The binder in this run, a nanobody, comes to cover a patch of helices, strands and loops on a GGDEF domain-containing protein from Vibrio. All structures and outcomes here come from a structural model and remain unverified predictions.

Target: RTQGIDFHVAILDLDNFKSLNDRFGHDAGDKSLIHAVNTIKSHLLDCDLLARVGGEEFAIVLRSRSSQQALDTLETIRNALETTTVQHSGCDMSFTASIGVPQVCRLDASFEPLVKRADLALYKAKETGRNRVEFHIGEER

Starting nanobody: QVQLQESGGGLVQAGGSLRLSCAVSGIDASEYNMYWYRQAPGKQRELVAIIRSDGSTKYADSAKGRFTISRDNTKNTVYLQMDNLKPEDTAVYYCNAKVDFIGYWGQGTQVTVSS

Predicted complex (target, then binder):
């Protein structure tokens, strides 16, 4: 259990990944996932964590930095995904990602509540236009 | 057929200005995010500026305060206004559109800034 919050959790989801697979096939989707992993990892410290939690969903844990630095890192990742390309069948393919970030509660909490709030923020990012980082503004607790 | 054609490059002295144009055909440029990239000899291509379909813009740190991306929807054309040019800005500048997961590129236009 964490002795207080010294890490930052985010959930990242690739935008419109089903449409990419439907249009260009599984090989294109697989290359896009690999590109996403490599891009995300290139902005992480050795103490940070990246885990795939779904077909196109990733959990990111950022350590050894302030909340603002973590946000800057996440925005850098989002921008890098938008502005770089992956080669497939002679085409320059590109895609974007939406990222949800939980507001950290002062309670001594496990990862599960943070991930849940990150998912809510991710849902908001998708509803407000995708290709963005959103926070969940927690009430109460 | 998505086609992008850059123009407006050339030789300019340091401190000068240039305006690059990207004529777009085959799509409505206002419906997509449009990008300017540049590539100096021996370096990787790098982002310069973005104008999104909603009109918002973003700039690389090297371009902030000096470059302005804009779009004229009636001419289906994207512009990059470059002011206070420096020798470090010397590169081939490329227009890019990302349409349905595919990146389309122009042929590029050379910008050379002499000291």
């Amino acid at each position: 259990r964490t002795q207080g919050i010294d890490f930052h959790v985010a959930i990242l989801d690739l935008d419109n990944f089903k449409s990419l697979n439907d249009r260009f096939g599984h090989d294109a989707g697989d290359k896009s996932l690999i590109h996403a992993v490599n891009t995300i990892k290139s902005h992480l410290l050795d103490c940070d964590l990246l885990a795939r939690v779904g077909g196109e969903e990733f959990a990111i844990v950022l350590r050894s930095r302030s909340s603002q630095q973590a946000l800057d890192t996440l925005e850098t990742i989002r921008n890098a995904l938008e502005t770089t390309t992956v080669q497939h069948s002679g085409c320059d393919m590109s895609f974007t990602a939406s990222i949800g970030v939980p507001q950290v509660c002062r309670l001594d909490a496990s990862f599960e509540p943070l991930v849940k709030r990150a998912d809510l923020a991710l849902y908001k990012a998708k509803e407000t236009g995708r290709n963005r980082v959103e926070f969940h503004i927690g009430e109460e607790r | 057929q998505v086609q992008l054609q850059e123009s407006g490059g050339g030789l300019v002295q340091a401190g000068g200005s240039l305006r690059l144009s990207c004529a777009v055909s085959g799509i409505d440029a206002s419906e997509y995010n449009m990008y300017w990239y540049r590539q100096a000899p021996g370096k990787q291509r790098e982002l310069v500026a973005i104008i999104r379909s909603d009109g918002s813009t973003k700039y690389a740190d090297s371009a902030k305060g000096r470059f302005t991306i804009s779009r004229d929807n009636t001419k289906n054309t994207v512009y990059l206004q470059m002011d206070n040019l420096k020798p470090e800005d010397t590169a081939v500048y490329y227009c890019n559109a990302k349409v349905d997961f595919i990146g389309y590129w122009g042929q590029g236009t050379q910008v050379t800034v002499s000291s």

Numbering runs sequentially along each chain, not by an antibody scheme. Mutations are always in the binder, and each trial is compared with the working design, the best so far.

## Trial 1: Across the CDRs

Do Tyr35 to Asn (CDR1), Ile50 to Thr (CDR2) and Gly103 to Ile (CDR3) strengthen predicted binding? The starting design has no reliable placement on the target, so its contacts are unknown.

No, it gets weaker. The variant is also unplaced, leaving no contacts to explain why.

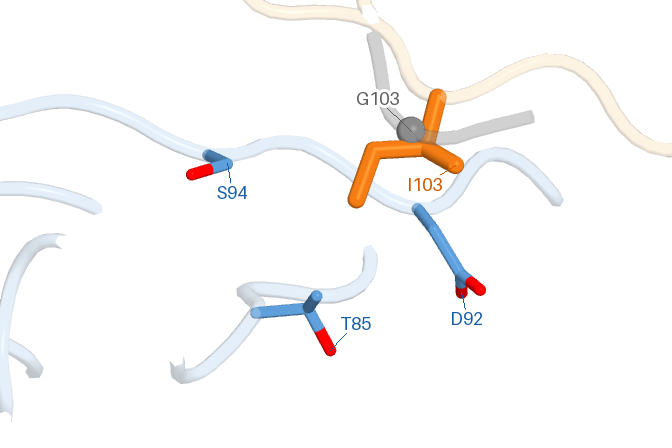
Gly103 to Ile near target Thr85, Asp92 and Ser94, with old side chains gray, new ones orange and target residues blue. Each close-up shows one of several predicted models, with close polar atoms joined by dashes; only those that persist from model to model count as bonds in the text.

## Trial 2: Within CDR3

Consider Lys98 to Arg, Phe101 to Val and Ile102 to Leu, again without known contacts. Do they raise, lower or preserve predicted binding?

They lower it. The placement remains uncertain, and so does the reason.

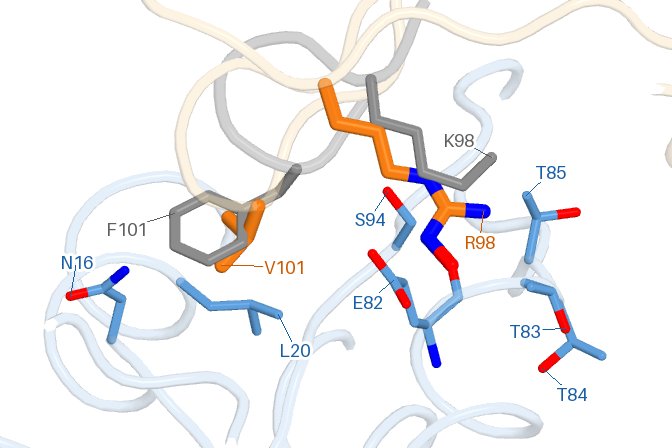
Phe101 to Val and Lys98 to Arg near target Asn16, Leu20 and Ser94.

## Trial 3: Positions 34, 52 and 103

Is predicted binding impaired by Met34 to Leu (CDR1), Arg52 to His (CDR2) and Gly103 to His, in the still unplaced starting design?

Not at all; it's greatly enhanced, and all three are carried forward. His52 hydrogen-bonds to target Glu82. His103 nestles against target Thr85, Asp92, Met93 and Ser94, hydrogen-bonding to Ser94 and pairing backbones with Asp92. Leu34 makes no lasting contact. The histidines plausibly anchor the binder, though no mutation is isolated.

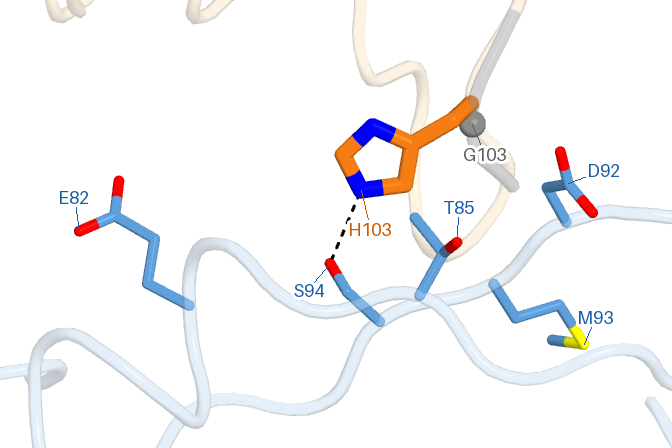
Gly103 to His near target Thr85, Asp92, Met93 and Ser94.

## Trial 4: Positions 52 and 102

True or false: His52 to Gly with Ile102 to Arg weakens predicted binding. His52 bonds to target Glu82, while Ile102 touches target Phe24, Cys91 and Met93.

True, drastically, and the placement becomes uncertain. Losing a hydrogen bond or putting charge on a greasy patch could each be responsible.

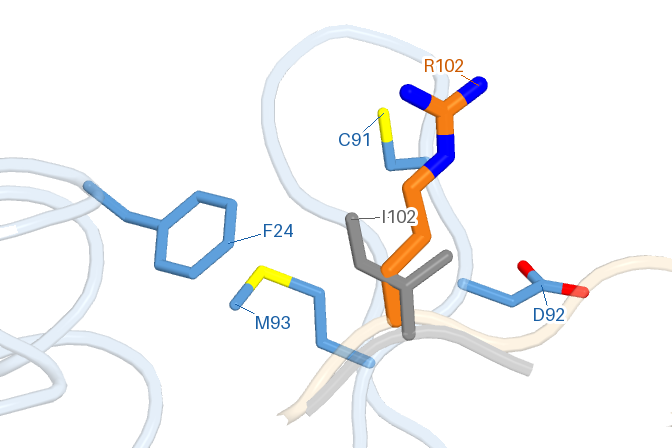
Ile102 to Arg near target Phe24, Cys91 and Met93.

## Trial 5: Position 56

Does Ser56 to Ile strengthen predicted binding? This CDR2 serine has no stable target contact.

Yes, greatly, and Ile56 joins the working design. It makes no stable contact either, but His52 now also presses against target Glu82. The effect may be indirect, through the loop's shape.

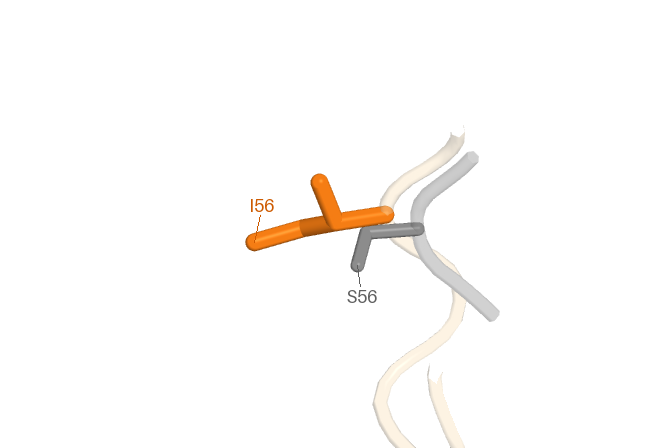
Ser56 to Ile, with no target residue close enough to draw.

## Trial 6: Positions 52, 56 and 103

Consider His52 to Arg, Ile56 to Ser and His103 to Asn. The histidines hold target Glu82 and the strand around Ser94, while Ile56 holds nothing. Does predicted binding rise, fall or stay?

It falls sharply. Arg52 loses Glu82 and approaches the target's like-charged Arg78. Asn103 still hydrogen-bonds to Asp92 and Ser94 but covers less surface. Repulsion, looser packing and losing Ile56 may all contribute.

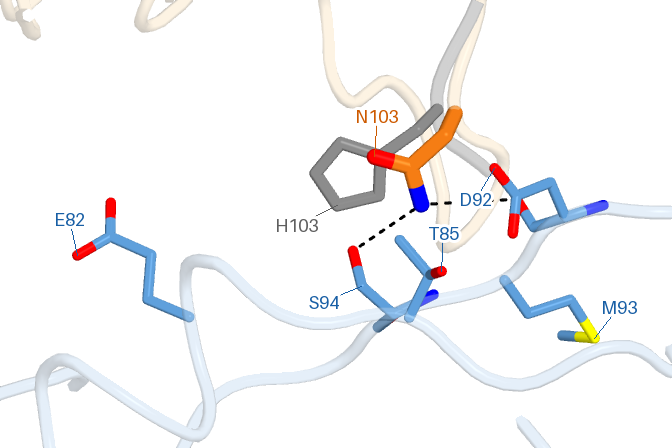
His103 to Asn near target Thr85, Asp92 and Ser94.

## Trial 7: Positions 35 and 52

Is predicted binding impaired by Tyr35 to Ile and His52 to Phe? Both original residues hydrogen-bond to target Glu82, and Tyr35 also touches Thr83.

Yes, severely, and the binder has no dependable position. Neither new side chain can donate a hydrogen bond, which probably leaves Glu82 short of partners.

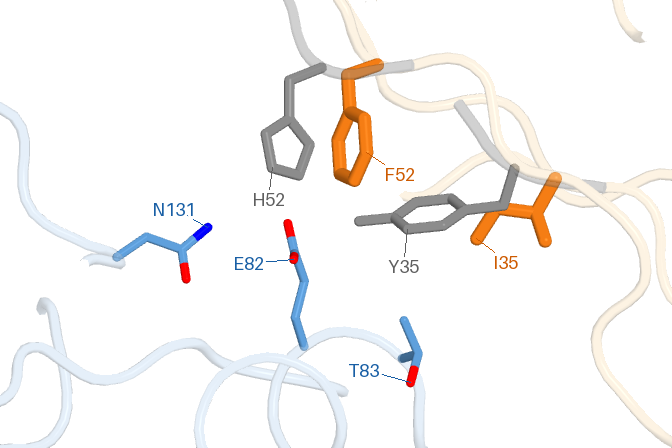
His52 to Phe and Tyr35 to Ile near target Glu82 and Thr83.

## Trial 8: Positions 50, 100 and 101

True or false: Ile50 to Leu, Asp100 to Arg and Phe101 to Tyr weaken predicted binding. Ile50 grazes target Asn79, Glu82 and Thr83, and Asp100 forms a salt bridge with target Arg23. Phe101 lies among target Asn16, Ser19, Leu20, Phe24, Met93 and Phe95.

True, by a wide margin, with no settled placement. Arg100 could repel Arg23, and tyrosine's hydroxyl may not suit the largely hydrophobic pocket.

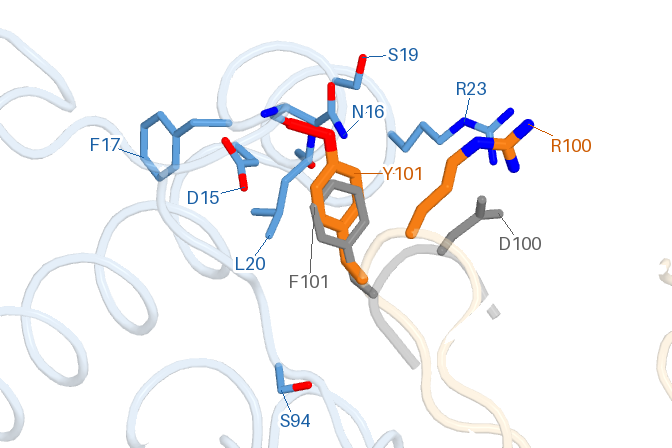
Phe101 to Tyr and Asp100 to Arg near target Asn16, Leu20 and Arg23.

## Trial 9: Position 101

Does Phe101 to Asn alone strengthen predicted binding? Besides occupying that pocket, Phe101 pairs backbones with target Ser94.

No, it gets far weaker, and the placement is lost. A small polar amide probably cannot replace the ring against target Leu20 and Met93.

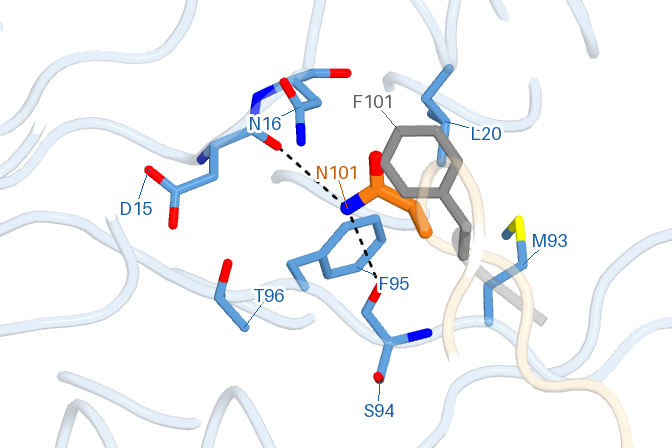
Phe101 to Asn near target Asn16, Leu20, Met93 and Phe95.

## Trial 10: Positions 50, 52 and 101

Consider Ile50 to Val, His52 to Trp and Phe101 to Leu, which alter the light contact near target Thr83, the Glu82 bond and the pocket. What happens to predicted binding?

It drops steeply, and the model cannot place the binder reliably. Tryptophan may be too bulky or leucine too small; the effects cannot be separated.

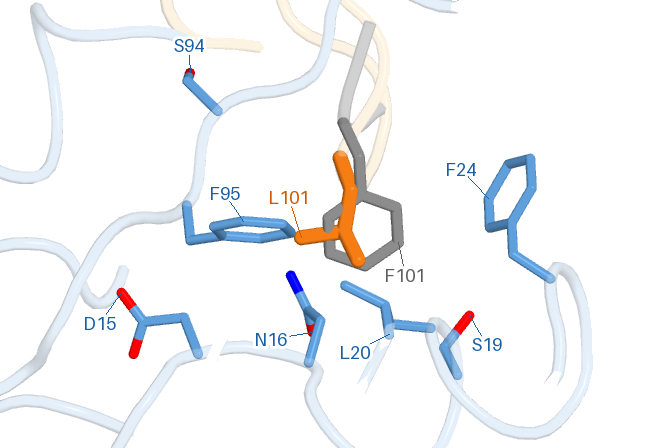
Phe101 to Leu near target Leu20, Phe24 and Phe95.

## Trial 11: Positions 98 and 100

Is predicted binding impaired by Lys98 to Arg and Asp100 to Gln? Lys98 hydrogen-bonds to target Ser94's side chain and backbone, and Asp100 pairs with target Arg23.

No, it's enhanced, and both enter the working design. Arg98 keeps the Ser94 bonds, while Gln100 trades the salt bridge for a hydrogen bond. His103 gains a bond to the backbone of target Glu82, perhaps outweighing Phe101's lost contact with target Phe24 and Phe95.

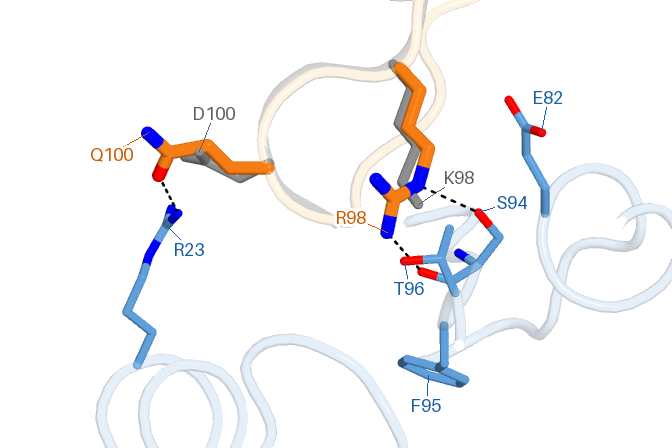
Lys98 to Arg and Asp100 to Gln near target Arg23 and Ser94.

## Trial 12: Position 103

True or false: His103 to Ser weakens predicted binding. His103 spans target Glu82, Thr85 and Asp92 through Ser94.

True, greatly. Ser103 keeps only the Asp92 contacts, and binder Asn33 loses its hydrogen bond to Glu82. Serine seems too short to bridge the site.

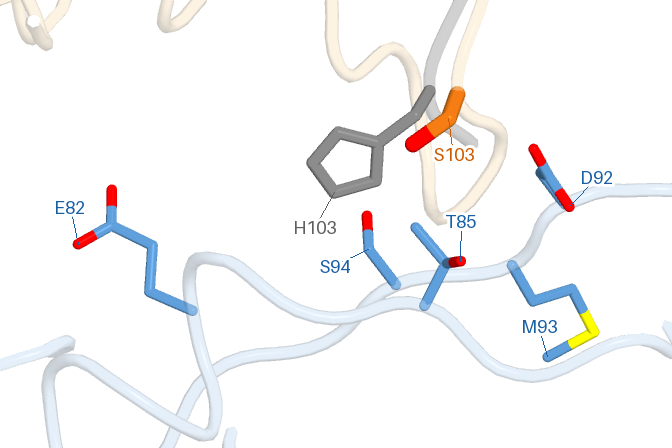
His103 to Ser near target Glu82, Thr85, Asp92 and Ser94.

## Trial 13: Positions 35, 52 and 100

Do Tyr35 to Asn, His52 to Asn and Gln100 to Leu strengthen predicted binding? The first two positions bond to target Glu82, the third to Arg23.

No, it gets much weaker, with no trustworthy placement. The asparagines may not reach Glu82, and leucine's side chain cannot hydrogen-bond.

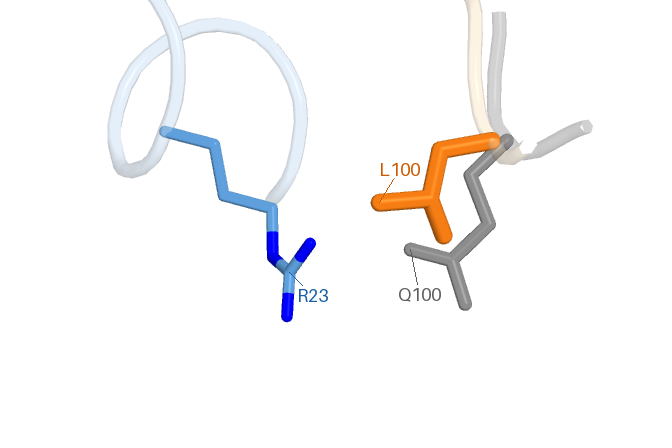
Gln100 to Leu near target Arg23.

## Trial 14: Positions 33, 35 and 101

Consider Asn33 to Ala, Tyr35 to Glu and Phe101 to Ile. The CDR1 pair bonds to target Glu82, while Phe101 touches target Asn16, Leu20 and Met93. Does predicted binding rise, fall or hold?

It falls heavily, leaving the binder unplaced. Likely causes include lost donors, a negative charge facing Glu82 and a poorer pocket fit.

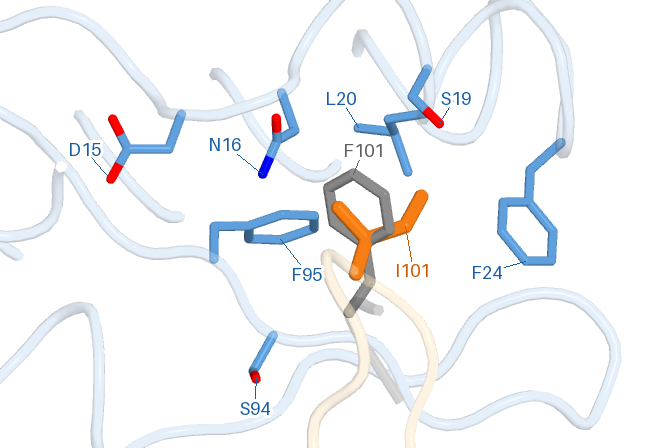
Phe101 to Ile near target Asn16, Leu20 and Phe24.

## Trial 15: Revisiting position 103

Is predicted binding impaired by His103 to Arg? The histidine hydrogen-bonds to target Glu82, Asp92 and Ser94 and rests against Thr85 and Met93.

Yes, strongly. Arg103 keeps those bonds but loses Thr85 and Met93, and neighboring contacts loosen. Hydrogen bonding alone seems insufficient without the compact ring's fit.

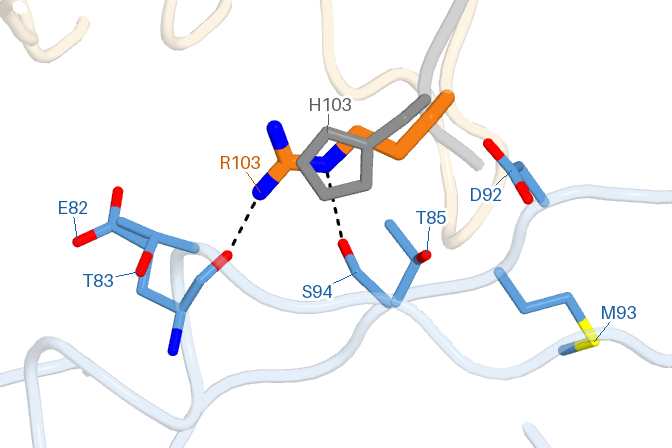
His103 to Arg near target Glu82, Thr85, Met93 and Ser94.

## Trial 16: Positions 101 to 103

True or false: Phe101 to His, Ile102 to Arg and His103 to Met weaken predicted binding. These residues respectively touch the target's pocket, its Phe24 and Cys91, and its strand around Ser94.

True, considerably. His101 stays in the pocket but loses Met93, Arg102 merely brushes the strand, and Met103 keeps its backbone pairing but no other hydrogen bond. The losses probably add up.

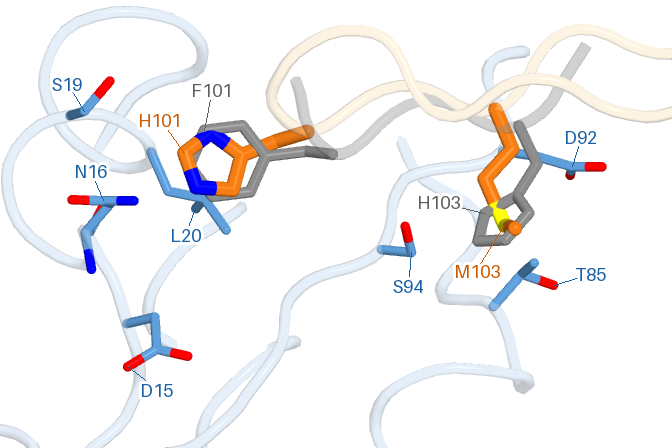
Phe101 to His and His103 to Met near target Asn16, Leu20, Thr85 and Ser94.

## Trial 17: Positions 98 and 102

Do Arg98 to Asn and Ile102 to Ser strengthen predicted binding? Arg98 bonds to target Ser94, and Ile102 covers target Phe24 and Cys91.

No, it gets far weaker, and the placement turns uncertain. Both replacements may be too short to reach their partners.

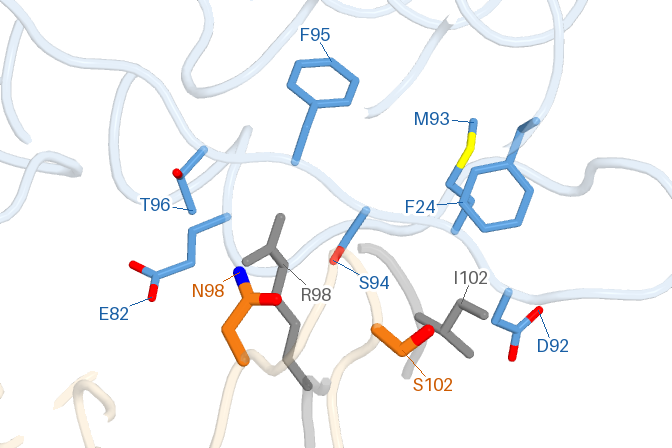
Arg98 to Asn and Ile102 to Ser near target Phe24 and Ser94.

## Trial 18: Position 98

Consider Arg98 to Lys, at the position bonding to target Ser94. Does it raise, lower or preserve predicted binding?

It lowers it sharply. Lys98 makes the same bonds, but His103 loses its bond to target Glu82's backbone. With Gln100 present, arginine matters in its own right, perhaps by positioning His103.

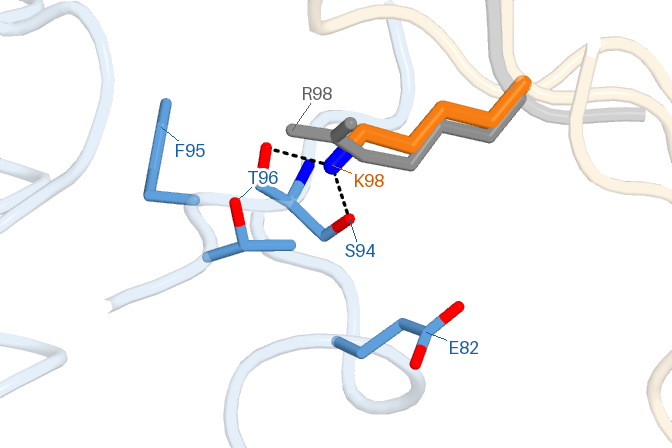
Arg98 to Lys near target Glu82 and Ser94.

## What the target wants

The best design comes from trial 11 and carries Leu34, His52, Ile56, Arg98, Gln100 and His103. It is predicted to bind far better than the start, with a confidently modelled interface.

Final nanobody: QVQLQESGGGLVQAGGSLRLSCAVSGIDASEYNLYWYRQAPGKQRELVAIIHSDGITKYADSAKGRFTISRDNTKNTVYLQMDNLKPEDTAVYYCNARVQFIHYWGQGTQVTVSS

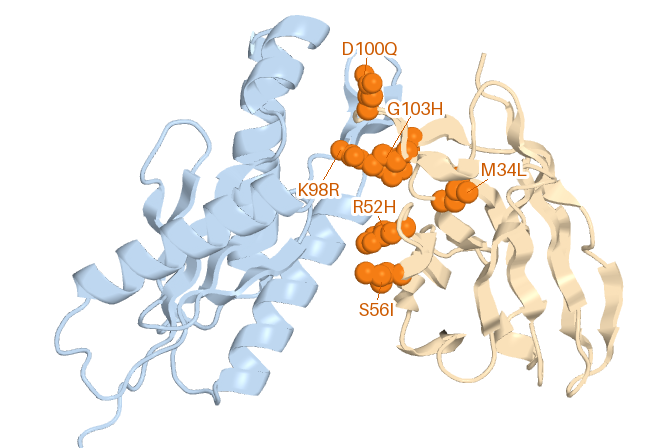
The final complex, with the target pale blue, the binder pale orange and side chains differing from the start as orange spheres.

The predictions favor hydrogen-bond donors around target Glu82, supplied by binder Asn33, Tyr35 and His52, though none was changed alone. Target Thr83 is held by binder Tyr37, Leu47 and Ile50, and binder Lys58 forms a salt bridge with target Glu75. Ile56 helps without stable contact.

In CDR3, they favor backbone pairing with target Asp92 and Ser94, flanked by Arg98 and the snug polar ring of His103. Phe101 and Ile102 supply hydrophobic bulk against target Leu20, Met93 and Phe24, while Gln100 offers a polar partner for target Arg23.

Single mutations argue against serine or arginine at binder position 103, asparagine at 101 and lysine at 98 alongside Gln100. Combined mutations suggest, less firmly, avoiding positive charge facing target Arg23 or Arg78, polar residues at 102, and anything that deprives Glu82 of its donors.